The target is the phosphonate C-P lyase system protein PhnG from Pseudomonadota.

Target sequence: MKTLDATSDRARWMSLLAKAPRNTLMDAATQYGPLPEFLWMRKPETGLAMVRARAGGTGMQFNQGEMTITRCAVRLVSGETGIAYIAGRDKRHAELAAIFDALMQSNARNNVRSLVLDKVERKIAEQRQAARARAQATKVEFMTMVRGED

Starting minibinder: SLYDLLNFKGGKKRVIILIFDKDDNFLELPLQEEVEFDEDDDEDEVEEKIEKVMKKAAEEEKDENPDIADALLGEDEDGEYELVVFYEKIN

Backbone model:
Amino acid sequence: MKTLDATSDRARWMSLLAKAPRNTLMDAATQYGPLPEFLWMRKPETGLAMVRARAGGTGMQFNQGEMTITRCAVRLVSGETGIAYIAGRDKRHAELAAIFDALMQSNARNNVRSLVLDKVERKIAEQRQAARARAQATKVEFMTMVRGED
Amino acid sequence: SLYDLLNFKGGKKRVIILIFDKDDNFLELPLQEEVEFDEDDDEDEVEEKIEKVMKKAAEEEKDENPDIADALLGEDEDGEYELVVFYEKIN
Repeated sequence: MKTLDATSDRARWMSLLAKAPRNTLMDAATQYGPLPEFLWMRKPETGLAMVRARAGGTGMQFNQGEMTITRCAVRLVSGETGIAYIAGRDKRHAELAAIFDALMQSNARNNVRSLVLDKVERKIAEQRQAARARAQATKVEFMTMVRGED
Repeated sequence: SLYDLLNFKGGKKRVIILIFDKDDNFLELPLQEEVEFDEDDDEDEVEEKIEKVMKKAAEEEKDENPDIADALLGEDEDGEYELVVFYEKIN
């Protein structure tokens, strides 16, 4: 693989592209504009994967379950190769993630960062803040119930 | 099991390992290794071959990324990392 020398920076943008909330990549792609021509190196494929090696406090490593993963790989006609591994079955999300991964390795990097990745980051941050607010409310409700019902 | 998920009939497969932190961030690019499986490998033999891939990857990571190496060896006591393992057929 020509990208075996890729830095942790690529892992970070691949993470953002994979975690992008529903419709965020599609909305960003609409704003980004025409996507480059590419060839499929691997057409989008959905399959099962084993979740493994999550060590609990109880000892032995187990297969912790299965997840559905969709994967694809593209090569831009300019030569860059993009890959995507997406939880779930959304083949269009996987396609866009792979295309933007390839574009991040090209002269388009700054445009992809400003029009796509920054938007994804903001959306993820918004969802995390909302989730923390719900978790905090649930935690407080539980603590009140335990104390108040004794 | 990995045996069932590999849709096992032997042959050469590319084993792919994704490594995530607890916030679902990739810690590194997908790790991959080509592995030859025999048609008569049983579940234990398949598991042993996968464990060899993970041990090889851990040895390569331990100096630069000891936490990743620990996760690959199943030594992540606090459950800070998640490994997702699957395969691709090789034509």

All structures and outcomes are computed rather than measured, with each change judged from a model's prediction of the interface.

## Step 1: P30L and N65S

Replacing P30 with leucine and N65 with serine is predicted to be deleterious. In the binder's loops, P30 rests against target M14, I83 and Y85, while N65 has no consistent partner. The variant cannot be placed reliably, so losing the proline's fit is only the likelier explanation.

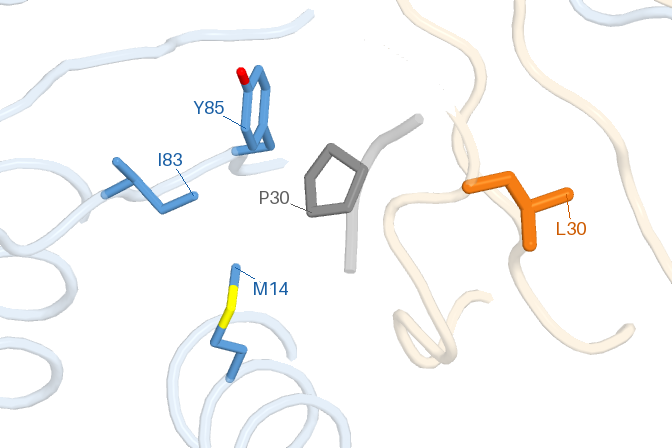
P30L overlaid on the parent pose near target M14, I83 and Y85, with the old side chain gray, the new orange and target residues blue. These views use one predicted model apiece and draw its polar contacts as dashes; the discussion ignores those that don't recur across predictions.

## Step 2: F26E and E82R

With F26E and E82R, computed binding falls sharply. Binder F26 originally lies against target helix residues M14 and S15, and binder E82 against target V51. No dependable pose remains. Either a charge in place of the ring or the charge reversal could be responsible.

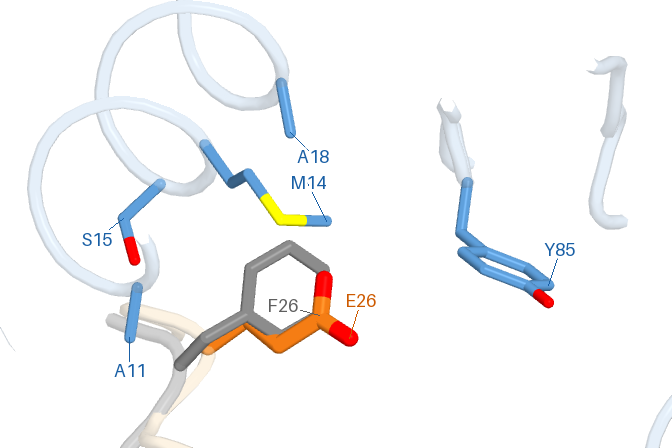
F26E overlaid on the parent pose beside target M14 and S15.

## Step 3: E28D and E88Q

The pair E28D and E88Q ranks far worse. Binder E28 only grazes target A11, whereas E88, on the binder's third strand, forms a salt bridge with target R42 and contacts R71. The new pose is uncertain, but removing a negative charge beside two arginines is plausibly costly.

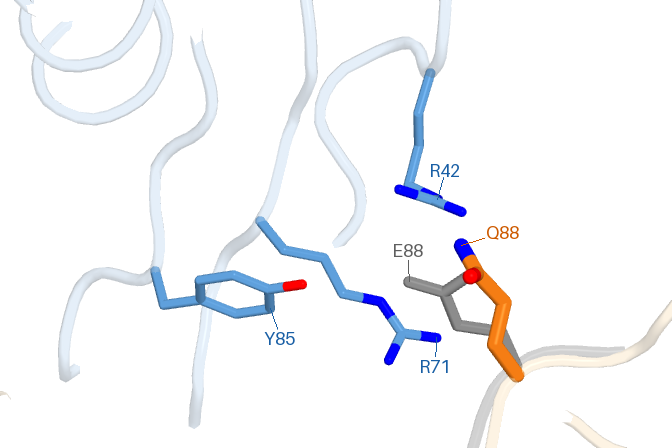
E88Q overlaid on the parent pose near target R42 and R71.

## Step 4: E28Q and L73V

Together, E28Q and L73V are predicted to be neutral and are not retained. Binder Q28 brushes target A11 as glutamate does, and binder position 73 has no steady contact either way. This tolerance points tentatively to E88Q in step 3.

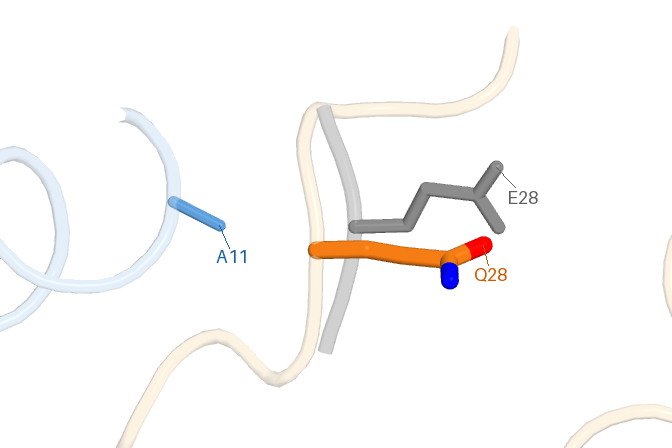
E28Q beside target A11.

## Step 5: E82I

Alone, E82I is predicted to be strongly deleterious. Isoleucine might seem to suit the glutamate's nonpolar neighbour, target V51, yet the model finds no convincing placement for the variant. The contacts do not explain this result.

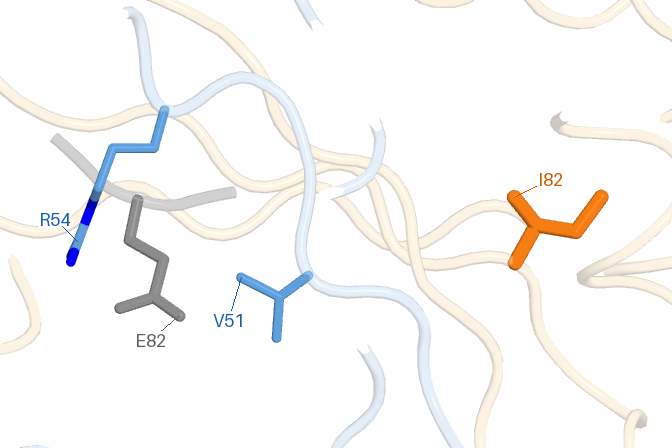
E82I overlaid on the parent pose near target V51 and R54.

## Step 6: D23N and F26A

Combining D23N with F26A sends computed binding far down. In the parent sequence, D23 makes a backbone hydrogen bond with target K19, which asparagine could preserve. Alanine cannot cover target M14 and S15 as phenylalanine does, making F26A the stronger suspect, although the pose is unresolved.

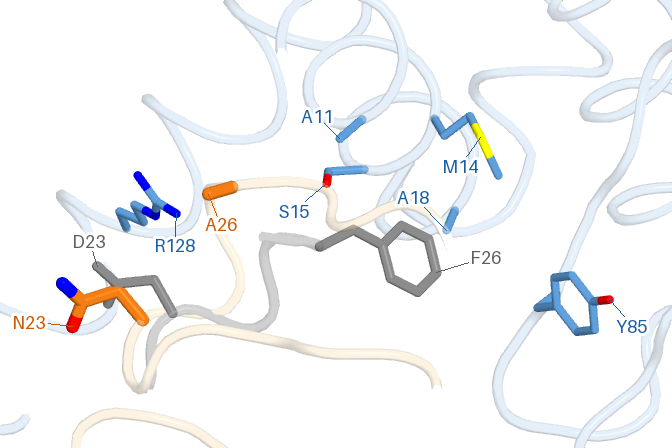
F26A and D23N overlaid on the parent pose, with target M14, S15 and A18.

## Step 7: L2K and L83G

The variant carrying L2K and L83G ranks far worse. Binder L2 normally touches target M50, while binder L83 pairs backbone to backbone with target R52. Lysine adds charge at a nonpolar contact, and flexible glycine may loosen the strand. Either could explain the lack of a reliable pose.

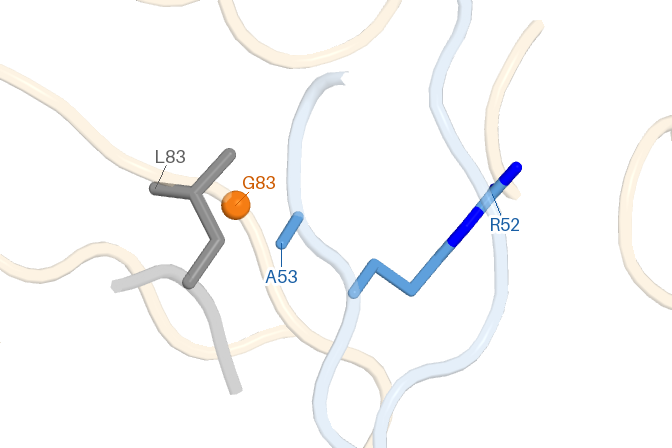
L83G beside target R52 and A53.

## Step 8: L27V and E82L

Computed binding drops steeply with L27V and E82L, leaving the placement uncertain. Binder L27 has only a glancing contact with target A11. Given step 5, suspicion falls on the second aliphatic replacement for binder E82, beside target V51.

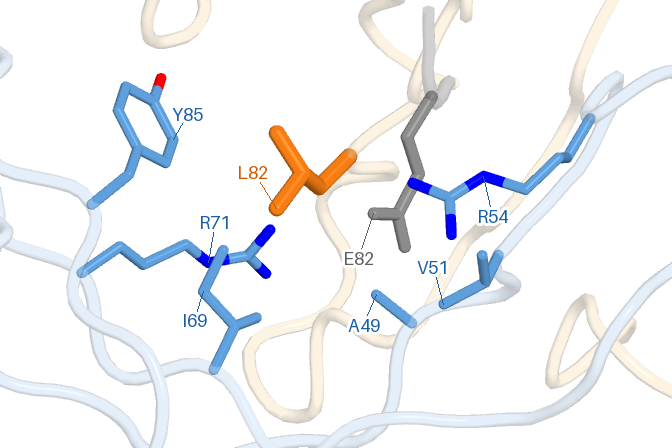
E82L overlaid on the parent pose, with target V51 and R54.

## Step 9: D24G and Y87W

The replacements D24G and Y87W are predicted to be beneficial, and both enter the parent sequence. Binder position 24 still skims target K19 and now also S15, while binder position 87 trades a faint contact with target R71 for one with M50. Elsewhere, binder F26 gains target A18, and target M50 meets binder V85 instead of L5. The benefit may be indirect, and neither replacement can be credited alone.

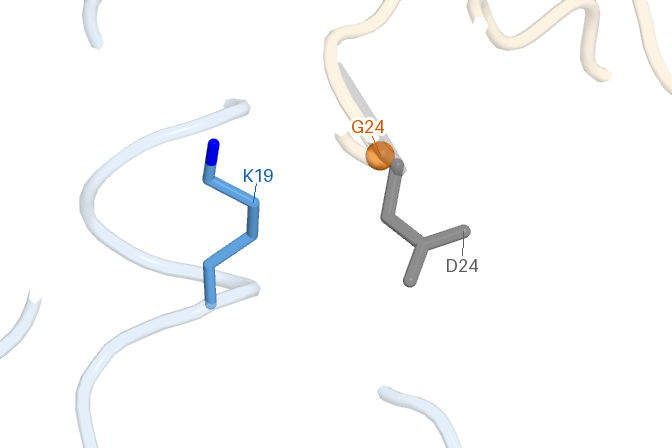
D24G beside target K19.

## Step 10: V85I

With V85I, computed binding rises greatly, and the variant becomes the parent sequence. This third-strand position keeps its backbone pairing with target M50 and its contacts with M50 and R52. Isoleucine retains valine's strand-favoring branch and adds a carbon, which may fill the space better. The pose also shifts: binder L29, Y81 and W87 gain target A11, R54 and R71 respectively, while binder F26 loses target A18.

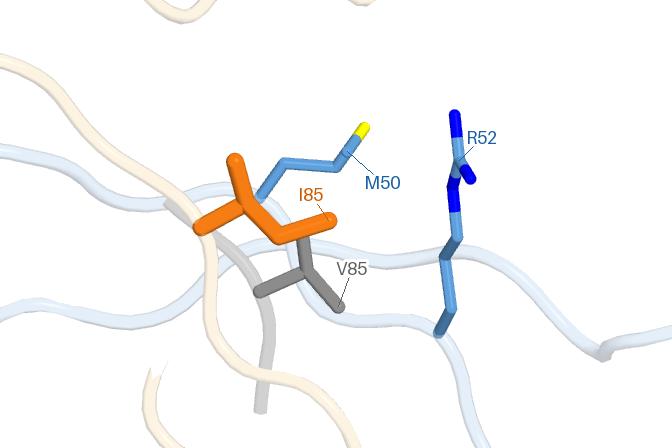
V85I beside target M50 and R52.

## Step 11: L2F

L2F ranks worse than the parent sequence. Where leucine touches target M50, phenylalanine also reaches L48 and A49 and makes a backbone hydrogen bond to target E66. However, binder P30 loses target M14 and binder Y81 loses target R54, suggesting that the ring is accommodated at a cost elsewhere.

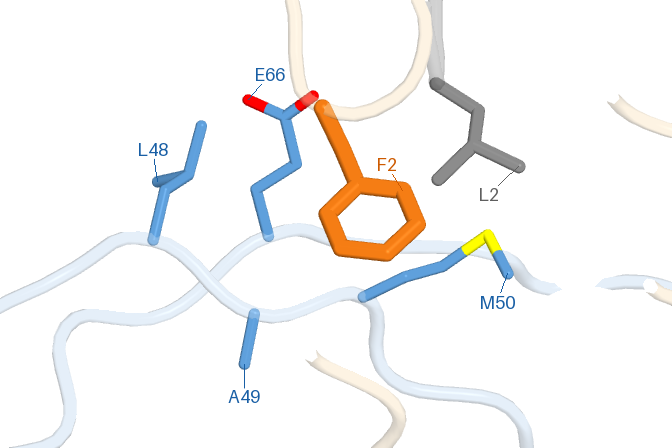
L2F among target L48, A49, M50 and E66.

## Step 12: K13Y and E82I

Computed binding goes up with K13Y and E82I, and both are carried forward. Binder position 82 moves from target V51 to A53, while binder position 13 has no stable contact before or after. Binder L5 gains target L48, although some contacts with target R42 and R71 disappear. Since E82I ranks far worse in step 5, its effect appears to depend on the intervening replacements or on K13Y.

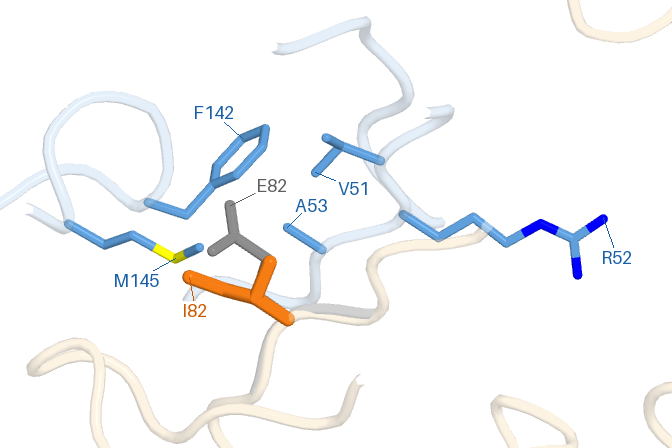
E82I beside target V51, R52 and A53.

## Step 13: D23N

D23N leaves computed binding essentially unchanged and is not adopted. The backbone hydrogen bond with target K19 survives, so the charge seems dispensable. This supports F26A as the cause in step 6, albeit in a different background.

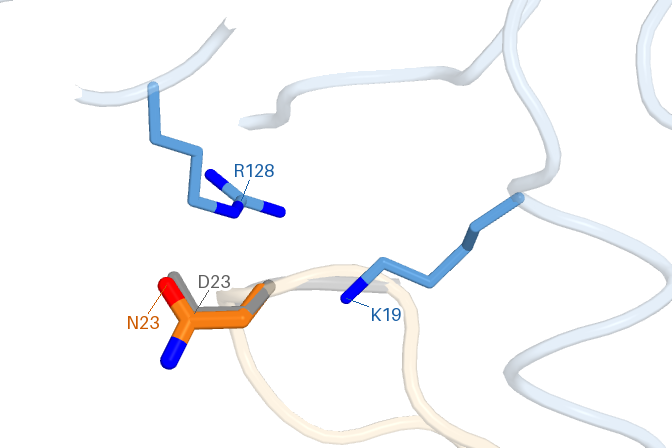
D23N with target K19 and R128.

## Step 14: D67V and F86W

Introducing D67V and F86W is predicted to be highly deleterious. Binder D67, in the second helix, forms a salt bridge with target K2, and binder F86 sits among target A49, R71 and Y85. Valine removes the charge and tryptophan may crowd the site, but no trustworthy pose is available to distinguish these effects.

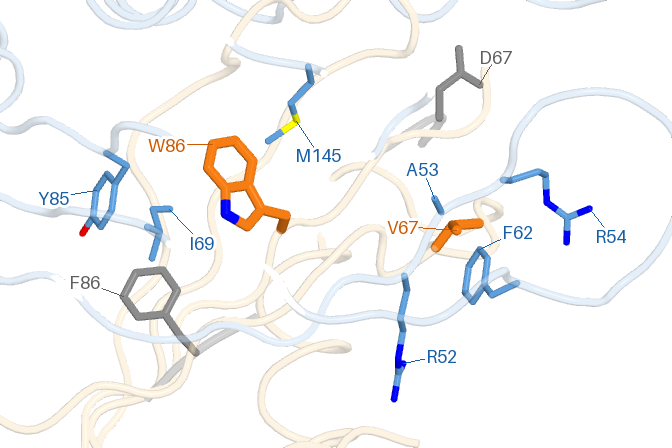
F86W and D67V overlaid on the parent pose, with target R52, F62, I69 and Y85.

## Step 15: G24K and L27V

The G24K and L27V variant ranks about level with the parent sequence, which stays in place. Binder K24 leans on target K19. Binder V27 gives up leucine's contacts with target L4, D5 and T7, while binder L29 picks up that threonine. These loop contacts may be dispensable, or gains may offset losses.

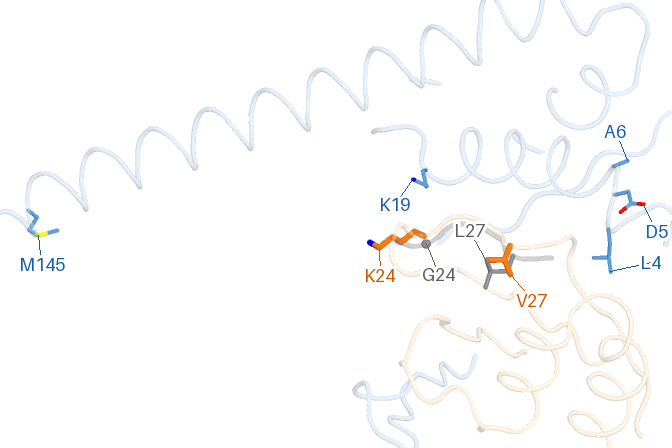
L27V and G24K with target L4, D5 and K19.

## Step 16: L27Y and E88F

Pairing L27Y with E88F lowers computed binding greatly. In a shifted pose, binder Y27 meets target K2, T3 and L4 without leucine's hydrogen bonds to target T7. Binder F88 lies along target E45, T46, G47 and R71, forfeiting salt bridges to R42 and R71. As in step 3, lost charge is a plausible but unisolated cause.

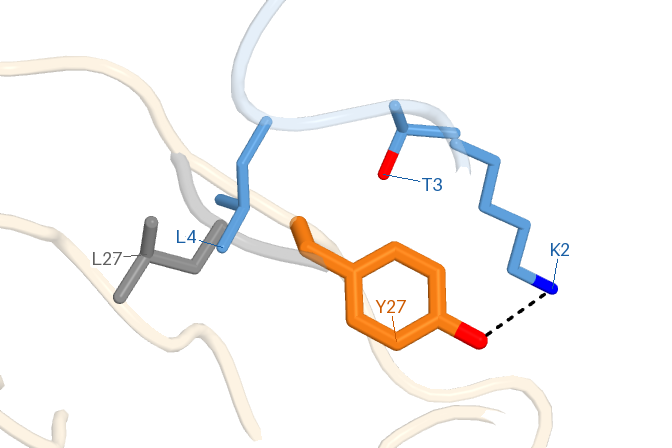
L27Y near target K2, T3 and L4, with the old binder overlaid on the new pose.

## Step 17: L5F and L27V

The predicted effect of L5F with L27V is neutral, and neither is kept. Binder F5 retains target L48 and adds A49, but binder L2 loses target M50 and binder V27 again disengages. The extra aromatic surface brings no net advantage in this pairing.

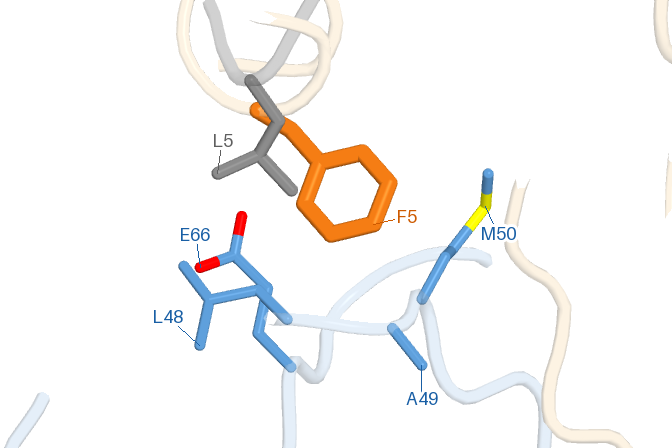
L5F beside target L48, A49 and M50.

## Step 18: E28M and P30V

With E28M and P30V, the design ranks far worse. The pose shifts, binder M28 lacks glutamate's hydrogen bond to target T7, and binder V30 leaves the patch of target M14, I83 and Y85. Alongside step 1, this suggests that proline's rigid ring matters, although neither step changes it alone.

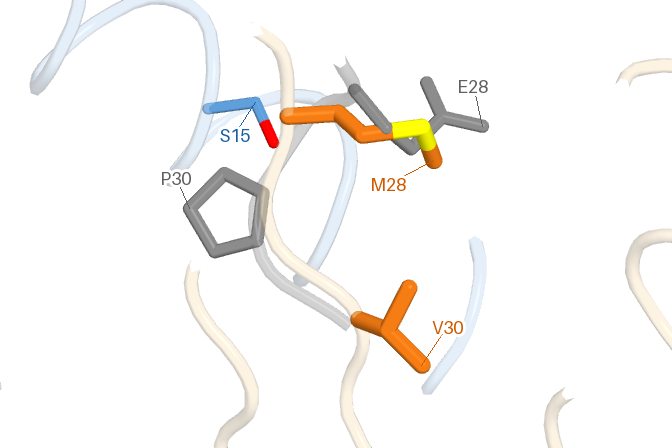
P30V and E28M with target S15, the old binder overlaid on the new pose.

## The resulting design

The best design comes from step 12. It carries K13Y, D24G, E82I, V85I and Y87W, ranks far better than the start and has a confidently predicted interface.

Final sequence: SLYDLLNFKGGKYRVIILIFDKDGNFLELPLQEEVEFDEDDDEDEVEEKIEKVMKKAAEEEKDENPDIADALLGEDEDGEYILVIFWEKIN

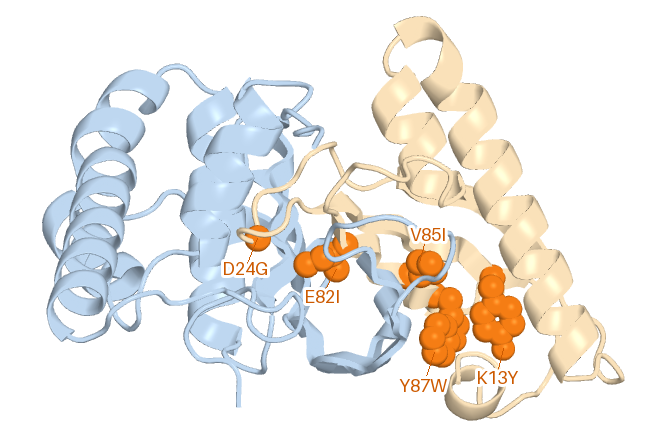
The final complex, with the target pale blue, the binder pale orange and side chains differing from the start as orange spheres.

The predictions favor a binder strand whose Y81, L83 and I85 pair with the backbone of target R54, R52 and M50. Isoleucine over valine at binder position 85 is the clearest single gain, whereas I82 is acceptable only in context. Paired replacements suggest keeping binder F86 against target A49, R71 and Y85, and an acidic residue at binder position 88 for target R42 and R71.

In the binder's loop, the predictions favor aromatic F26 against the target helix and P30 against target M14, I83 and Y85, while binder positions 23 and 27 tolerate conservative changes. Acidic D67 on the binder may add support at target K2. Binder changes to avoid are phenylalanine at 2 and, on paired evidence, a small or charged residue at 26, loss of proline at 30, glycine at 83, tryptophan at 86 and an uncharged residue at 88.